The target is a glyoxalase-like domain containing protein from Colwellia.

Target sequence: MISNIILPTANISNAEIFYDALLGLFGAKKTRQNNSKILWKCRNDNVGLMVCEQNKSSLAKKNHSLTVALEADSPAEVTMIYQVALRLGATCAGKPITSDIGGHEAYFLDADKNKFGIIFSK

Starting nanobody, numbered sequentially rather than by an antibody scheme: QVQLVESGGGLVQAGGSLRLSCAASGFDLEDQFTAWYRQAPGKEREWVAAILISLGFIRYADSVKGRFTISRDNAKNTVYLQMNSLKPEDTAVYYCNVTRRPSDGLLSRYWGQGTQVTVSA

Modelled complex:
């Protein structure tokens, strides 16, 4: 099945700060790092999130239609994670909202236009 | 000129304590996202602790929970890392990092020069 999700970045040092904070909220730790790649994994998870440095020209031409959805434990946590992401340099791609069925979700883009959703399901 | 200066490092025996300071100049820390990192020789840089008070965000790496405390003094424009019950594994250069996001301005990230912490057995 899925080994790692691999996302591009134009600035690995900037991505390190952002993802250490974001993924740390889910208990993920940096497990591998070099000058162009960083991998985060949760303990007991086989699937990780990797960011790989690419030049800006390459990134500007890519279609970024993929959304990585991360699961939160409550509506309040969805809102907190979204707000922390914005303070770390993300841009809004969907403010926190409660669905008619009691779910809660928010969306943001990282500095490289990679889209994330923070989702709480009843 | 924007600058972050770490201080308070040194040599200490296992079980001892140190308090690190990260003093900002050329900008106000205010409620900016601040993190402590550390790097031992030949190892990857490791996130240690972070603070963003307005959002109730204070977090620690599992390896330091219960031993380290991050705090801020806005009057002194300084963030602290109180390190208790130090272990030889805590030996590293410690860096502070500030992510500044003004309400209508550009994102900036600043690193300090680092301060050495050495914990002897």
């Amino acid at each position: 099945m899925i080994s790692n999700i691999i996302l591009p970045t134009a600035n690995i040092s900037n991505a390190e700060i952002f993802y250490d904070a974001l993924l740390g909220l889910f208990g993920a730790k940096k497990t591998r790092q070099n000058n162009s790649k960083i991998l985060w994994k949760c303990r007991n998870d086989n699937v990780g999130l990797m960011v790989c440095e690419q030049n800006k020209s390459s990134l500007a031409k890519k279609n970024h239609s993929l959304t990585v959805a991360l699961e939160a434990d409550s509506p309040a946590e969805v809102t907190m994670i979204y707000q922390v992401a914005l303070r770390l340099g993300a841009t809004c791609a969907g403010k926190p909202i409660t669905s008619d069925i009691g779910g809660h979700e928010a969306y943001f883009l990282d500095a490289d236009k990679n889209k994330f959703g923070i989702i709480f399901s009843k | 000129q924007v600058q972050l200066v770490e201080s308070g490092g040194g040599l200490v025996q296992a079980g001892g304590s140190l308090r690190l300071s990260c003093a900002a100049s050329g900008f106000d820390l205010e409620d900016q996202f601040t993190a402590w990192y550390r790097q031992a020789p030949g190892k990857e840089r490791e996130w240690v602790a972070a603070i963003l008070i307005s959002l109730g965000f204070i977090r620690y790496a599992d390896s330091v929970k219960g031993r380290f405390t991050i705090s801020r003094d806005n009057a002194k424009n300084t963030v602290y890392l109180q390190m208790n019950s130090l272990k030889p594994e805590d030996t590293a250069v410690y860096y502070c990092n500030v992510t500044r996001r003004p309400s209508d301005g550009l994102l900036s990230r600043y690193w300090g020069q680092g301060t050495q912490v050495t914990v002897s057995a």

Every verdict on binding comes from a predicted interface, so structures and outcomes alike are computed, not measured.

The first step, Phe33Pro in the nanobody's CDR1, is predicted to impair binding. Phe33 rests against target Ala21 and Leu88, whereas proline only grazes target Arg87 and Leu88. Binder Leu55 also loses target Val84, although binder Leu107 gains target Asn14. Reduced hydrophobic packing is the likely cost, and the starting design remains the running best.

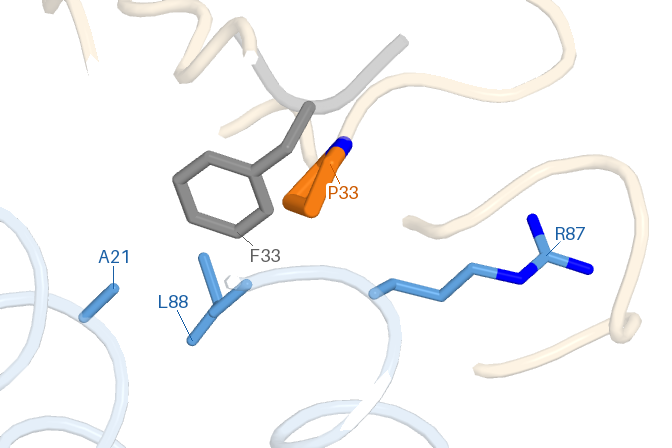
Phe33Pro, with the old side chain in gray, the new one in orange, and target Ala21, Arg87 and Leu88 in blue. Throughout, dashed lines are the polar contacts of just the one model drawn; some don't hold up in repeat predictions, and the text doesn't count them.

With Asn97Phe in CDR3, predicted binding is much weaker. Asn97 only brushes target Ile17, and the variant cannot be placed reliably on the target. So faint a contact explains little, though the ring may simply lack room.

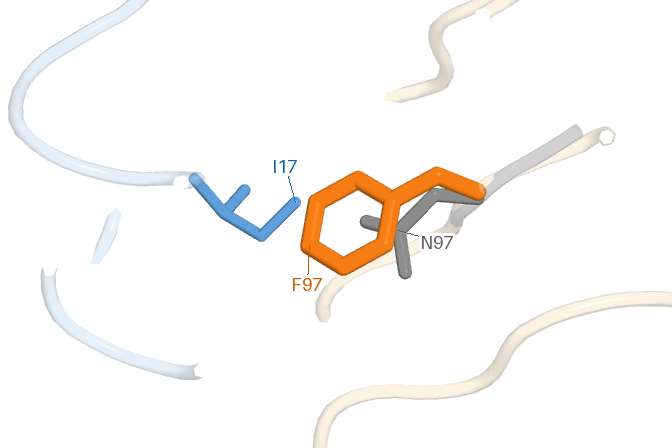
Asn97Phe, overlaid on the earlier pose, beside target Ile17.

Ser54His in CDR2 ranks lower than the running best. Serine makes a hydrogen bond to target Arg87, while histidine finds no lasting partner. The small hydroxyl probably meets the arginine at a distance and angle that the ring cannot reproduce.

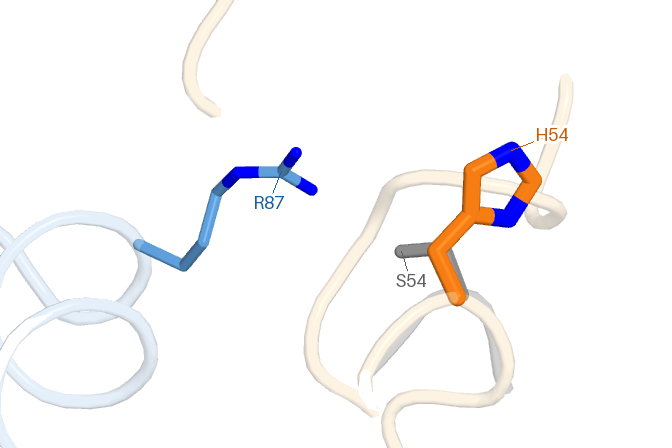
Ser54His with target Arg87.

Next door, Leu55Phe is predicted to be severely damaging. Leucine lies against Gln83 and Val84 on a target helix, and with phenylalanine no dependable binding arrangement emerges. The original contacts do not explain so large a penalty for another hydrophobic residue.

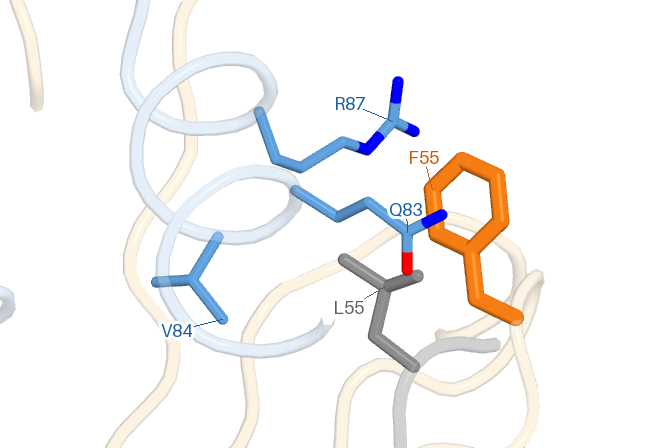
Leu55Phe with target Gln83, Val84 and Arg87.

Leu107Lys in CDR3 is predicted to impair binding greatly. Leucine touches Gly89 in a target loop, while the variant's placement is uncertain. A charge may be costly here, since lysine would have to give up water to lie against the target.

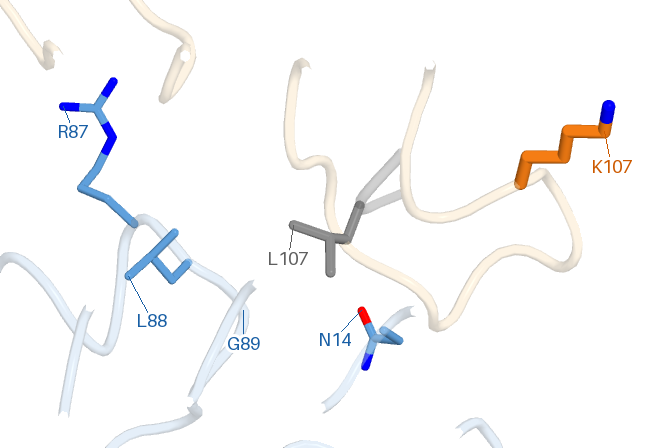
Leu107Lys, overlaid on the earlier pose, with target Asn14, Arg87, Leu88 and Gly89.

Leu55Tyr is predicted to be neutral. Tyrosine keeps target Gln83 and trades Val84 for Arg87, while binder Leu52 picks up target Val84, perhaps compensating. Bulk alone therefore cannot account for the phenylalanine result. The mutation is not kept.

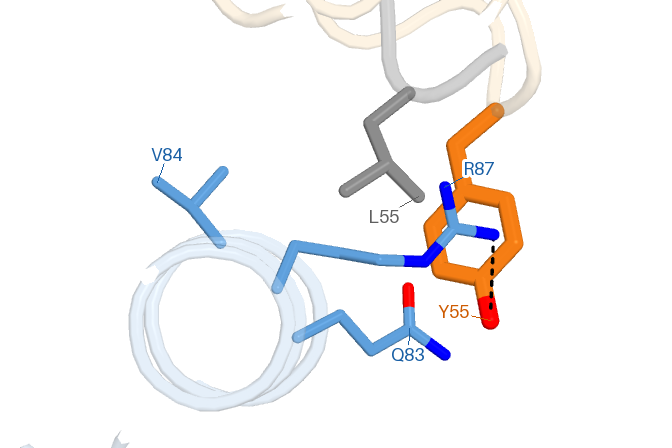
Leu55Tyr beside target Gln83, Val84 and Arg87.

At the same position, Leu55Pro is predicted to be tolerated, with no clear gain. Proline retains only target Gln83, and binder Leu52 again takes up target Val84. The hydrogen bond from binder Ser54 to target Arg87 now uses the serine's backbone. Neighbors seem to absorb the change, and the running best stays as it is.

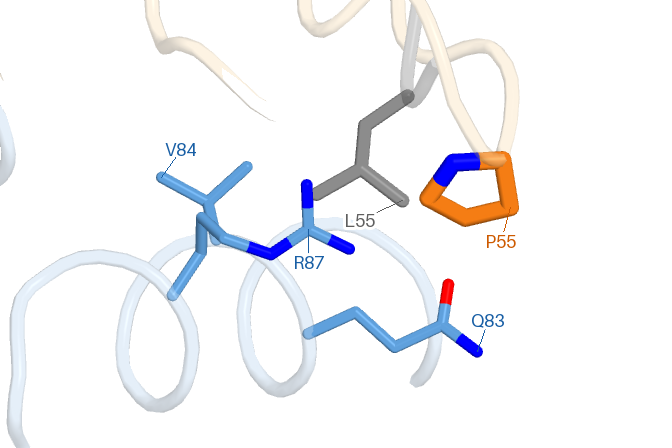
Leu55Pro near target Gln83, Val84 and Arg87.

Leu52His in CDR2 is predicted to improve binding and is carried forward into the running best. Both side chains lie against target Arg87, so the contacts do not reveal why. One possibility is that a flat, polar imidazole suits the arginine's guanidinium group better than leucine does.

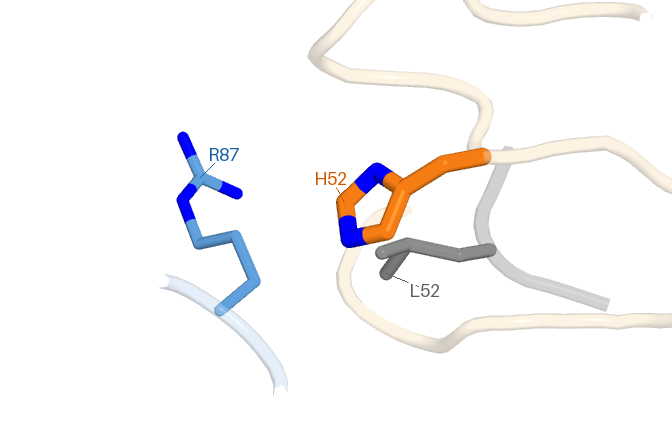
Leu52His with target Arg87.

On this new background, Leu55Asn ranks far lower. Leucine now covers target Gln83, Val84 and Arg87, whereas asparagine forms hydrogen bonds to target Gln83 and the backbone of Met80. Binder Asp31, His52 and Phe57 gain contacts, but binder Ser54, Arg59 and Leu106 lose theirs with target Arg87, Leu25 and Asn14, respectively. The new hydrogen bonds apparently do not repay the lost packing and the wider rearrangement.

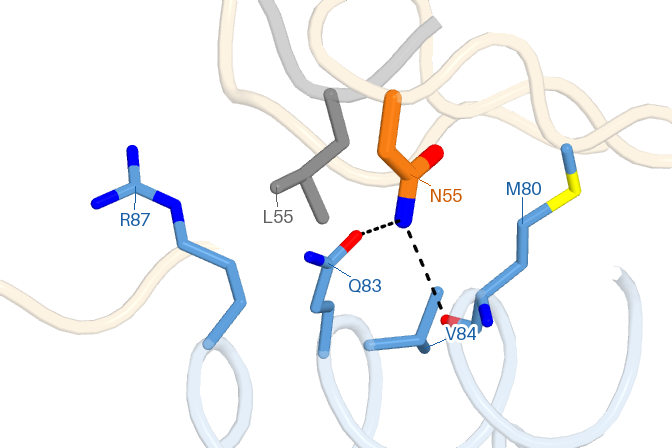
Leu55Asn with target Met80, Gln83, Val84 and Arg87.

Leu107Ser is predicted to be highly deleterious. In the running best, Leu107 now nestles among target Ile17, Phe18 and Leu88, with its backbone hydrogen-bonded to target Asn14. The serine variant yields no trustworthy complex. Together with the lysine result, this suggests that the patch needs a sizeable nonpolar side chain.

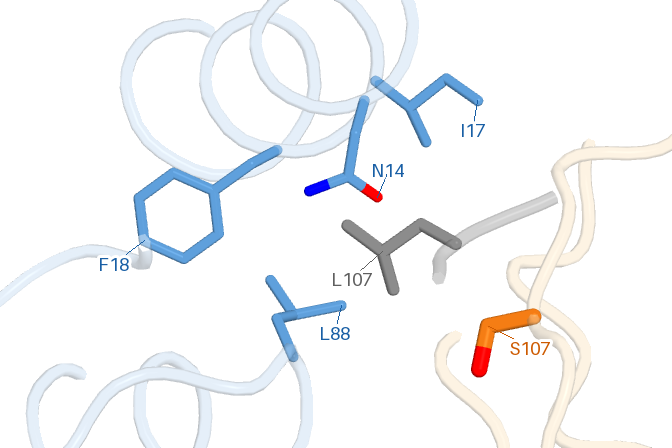
Leu107Ser, overlaid on the earlier pose, with target Asn14, Ile17, Phe18 and Leu88.

Leu106Lys, one position earlier in CDR3, makes predicted binding weaker. Leucine leans on target Asn14, which lysine scarcely reaches. The flexible, charged side chain may prefer solvent to this surface.

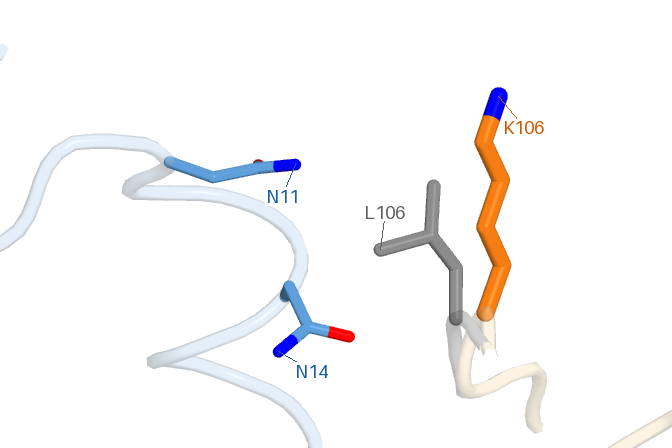
Leu106Lys near target Asn11 and Asn14.

The CDR3 mutation Arg101Leu ranks far below the running best. Arginine contacts target Gly89, and the variant has no well-defined position on the target. With no salt bridge to the target at stake, the cause is unclear, though arginine's reach or its influence on loop shape may matter.

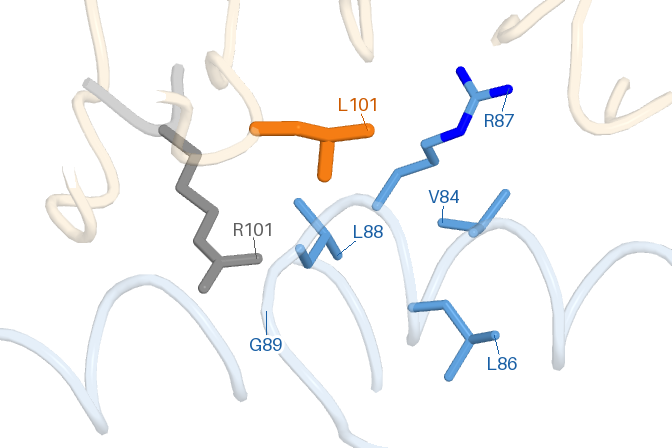
Arg101Leu, overlaid on the earlier pose, with target Val84, Leu86, Arg87, Leu88 and Gly89.

Phe57Met in CDR2 is predicted to be deleterious. Both residues touch target Leu25, Met80 and Val84, but binder Trp47 loses its contact with target Leu25. A broad, rigid ring probably fills this hydrophobic patch better than a flexible chain, even when the partners are the same.

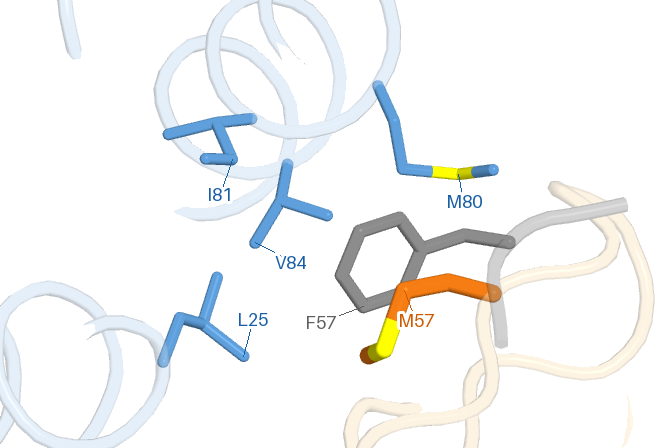
Phe57Met with target Leu25, Met80, Ile81 and Val84.

After Arg109Lys in CDR3, predicted binding is far weaker. Arginine forms salt bridges with target Glu16 and Asp20 and lies along Ile17, despite the like charge of target Lys30 nearby. Lysine preserves the charge, yet the variant cannot be positioned with confidence. The forked guanidinium group may be needed to span both acids.

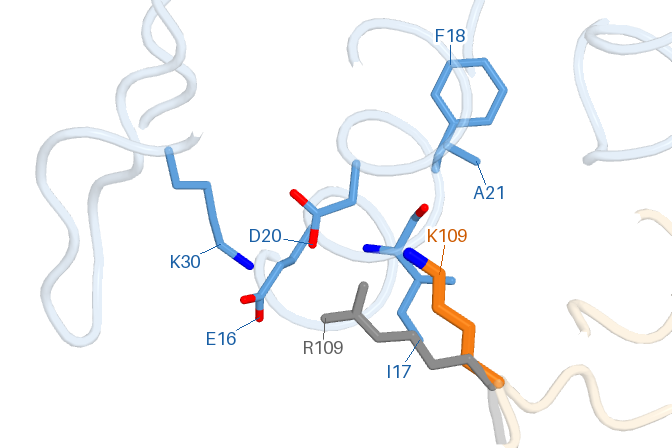
Arg109Lys, overlaid on the earlier pose, with target Glu16, Ile17, Phe18, Asp20, Ala21 and Lys30.

Phe33Leu in CDR1 is predicted to be beneficial and joins Leu52His in the running best. Before this step, Phe33 touches target Ala21, Leu25, Val84 and Leu88, of which leucine keeps only Val84. However, binder Phe57 gains target Ile81, and binder Thr99 gains target Ala21. Leucine may let its neighbors settle closer while still providing packing that proline could not.

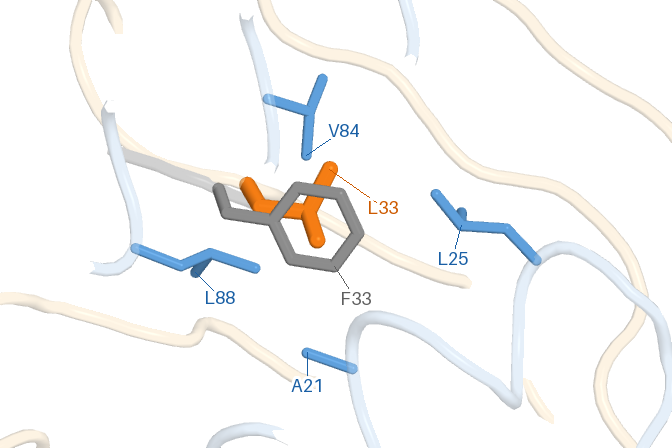
Phe33Leu with target Ala21, Leu25, Val84 and Leu88.

Leu55Arg is predicted to impair binding sharply. Leucine sits against target Gln83, Val84 and Arg87, while the variant gives no convincing bound arrangement. Repulsion from target Arg87 and the loss of nonpolar packing are plausible causes.

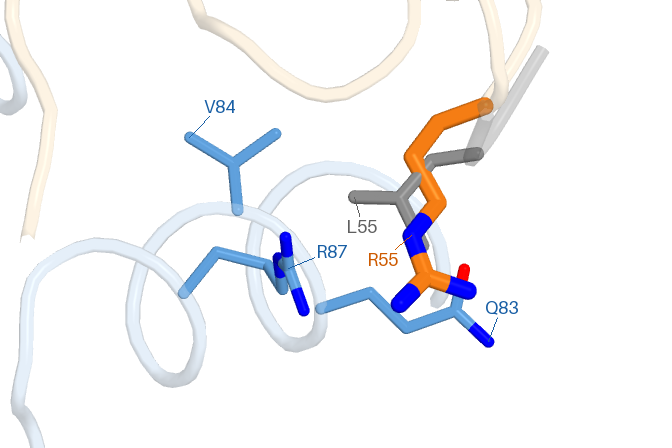
Leu55Arg, overlaid on the earlier pose, with target Gln83, Val84 and Arg87.

Leu33His ranks lower than the running best. Leucine's contact with target Val84 gives way to glancing touches on target Ala21, Leu25, Val84 and Leu88. Binder Thr99 loses target Ala21, although binder Leu107 gains packing against target Asn14. A polar ring seems poorly matched to this nonpolar surface, and leucine stays.

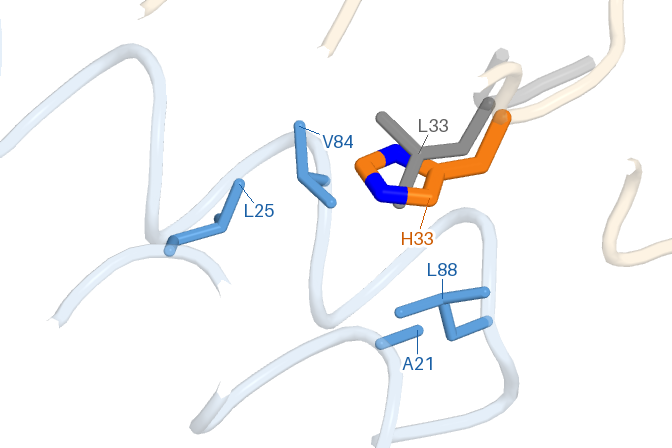
Leu33His among target Ala21, Leu25, Val84 and Leu88.

The best design overall is Phe33Leu/Leu52His. It ranks far higher than the start, and its interface is predicted with moderate confidence.

Final sequence: QVQLVESGGGLVQAGGSLRLSCAASGFDLEDQLTAWYRQAPGKEREWVAAIHISLGFIRYADSVKGRFTISRDNAKNTVYLQMNSLKPEDTAVYYCNVTRRPSDGLLSRYWGQGTQVTVSA

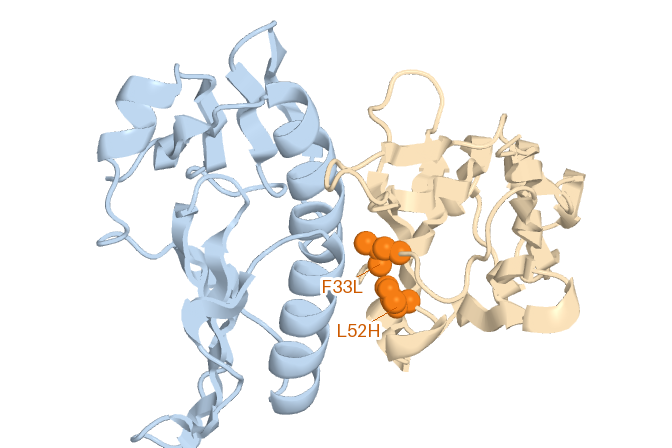
The whole final complex, with the target in pale blue, the nanobody in pale orange, and the Phe33Leu/Leu52His side chains as orange spheres.

The predictions favor a binder that covers the target's helices with well-fitted hydrophobic side chains. Binder Leu107 meets target Ile17, Phe18 and Leu88, with binder Leu106 beside it on target Asn14. Binder Phe57 covers target Leu25, Met80, Ile81 and Val84. At binder position 33, leucine is preferred to phenylalanine, proline or histidine, so fit appears to count for more than touching many residues.

Around this core, the predictions favor binder His52 and the small hydroxyl of Ser54 facing target Arg87, binder Arg109 bridging target Glu16 and Asp20, and binder Arg101 beside target Gly89. Binder Asp31, Glu46 and Arg59 also form modelled salt bridges, but no step tests them.

Binder position 55 accepts leucine, tyrosine or proline, at least on the starting background, while phenylalanine, asparagine and arginine each rank far lower where tried. Elsewhere on the binder, the predictions argue against lysine at 106, lysine or serine at 107, histidine at 54, phenylalanine at 97 and leucine at 101. Even the seemingly mild Phe57Met and Arg109Lys weaken predicted binding, which suggests that this target asks for particular shapes as well as matching hydrophobicity and charge.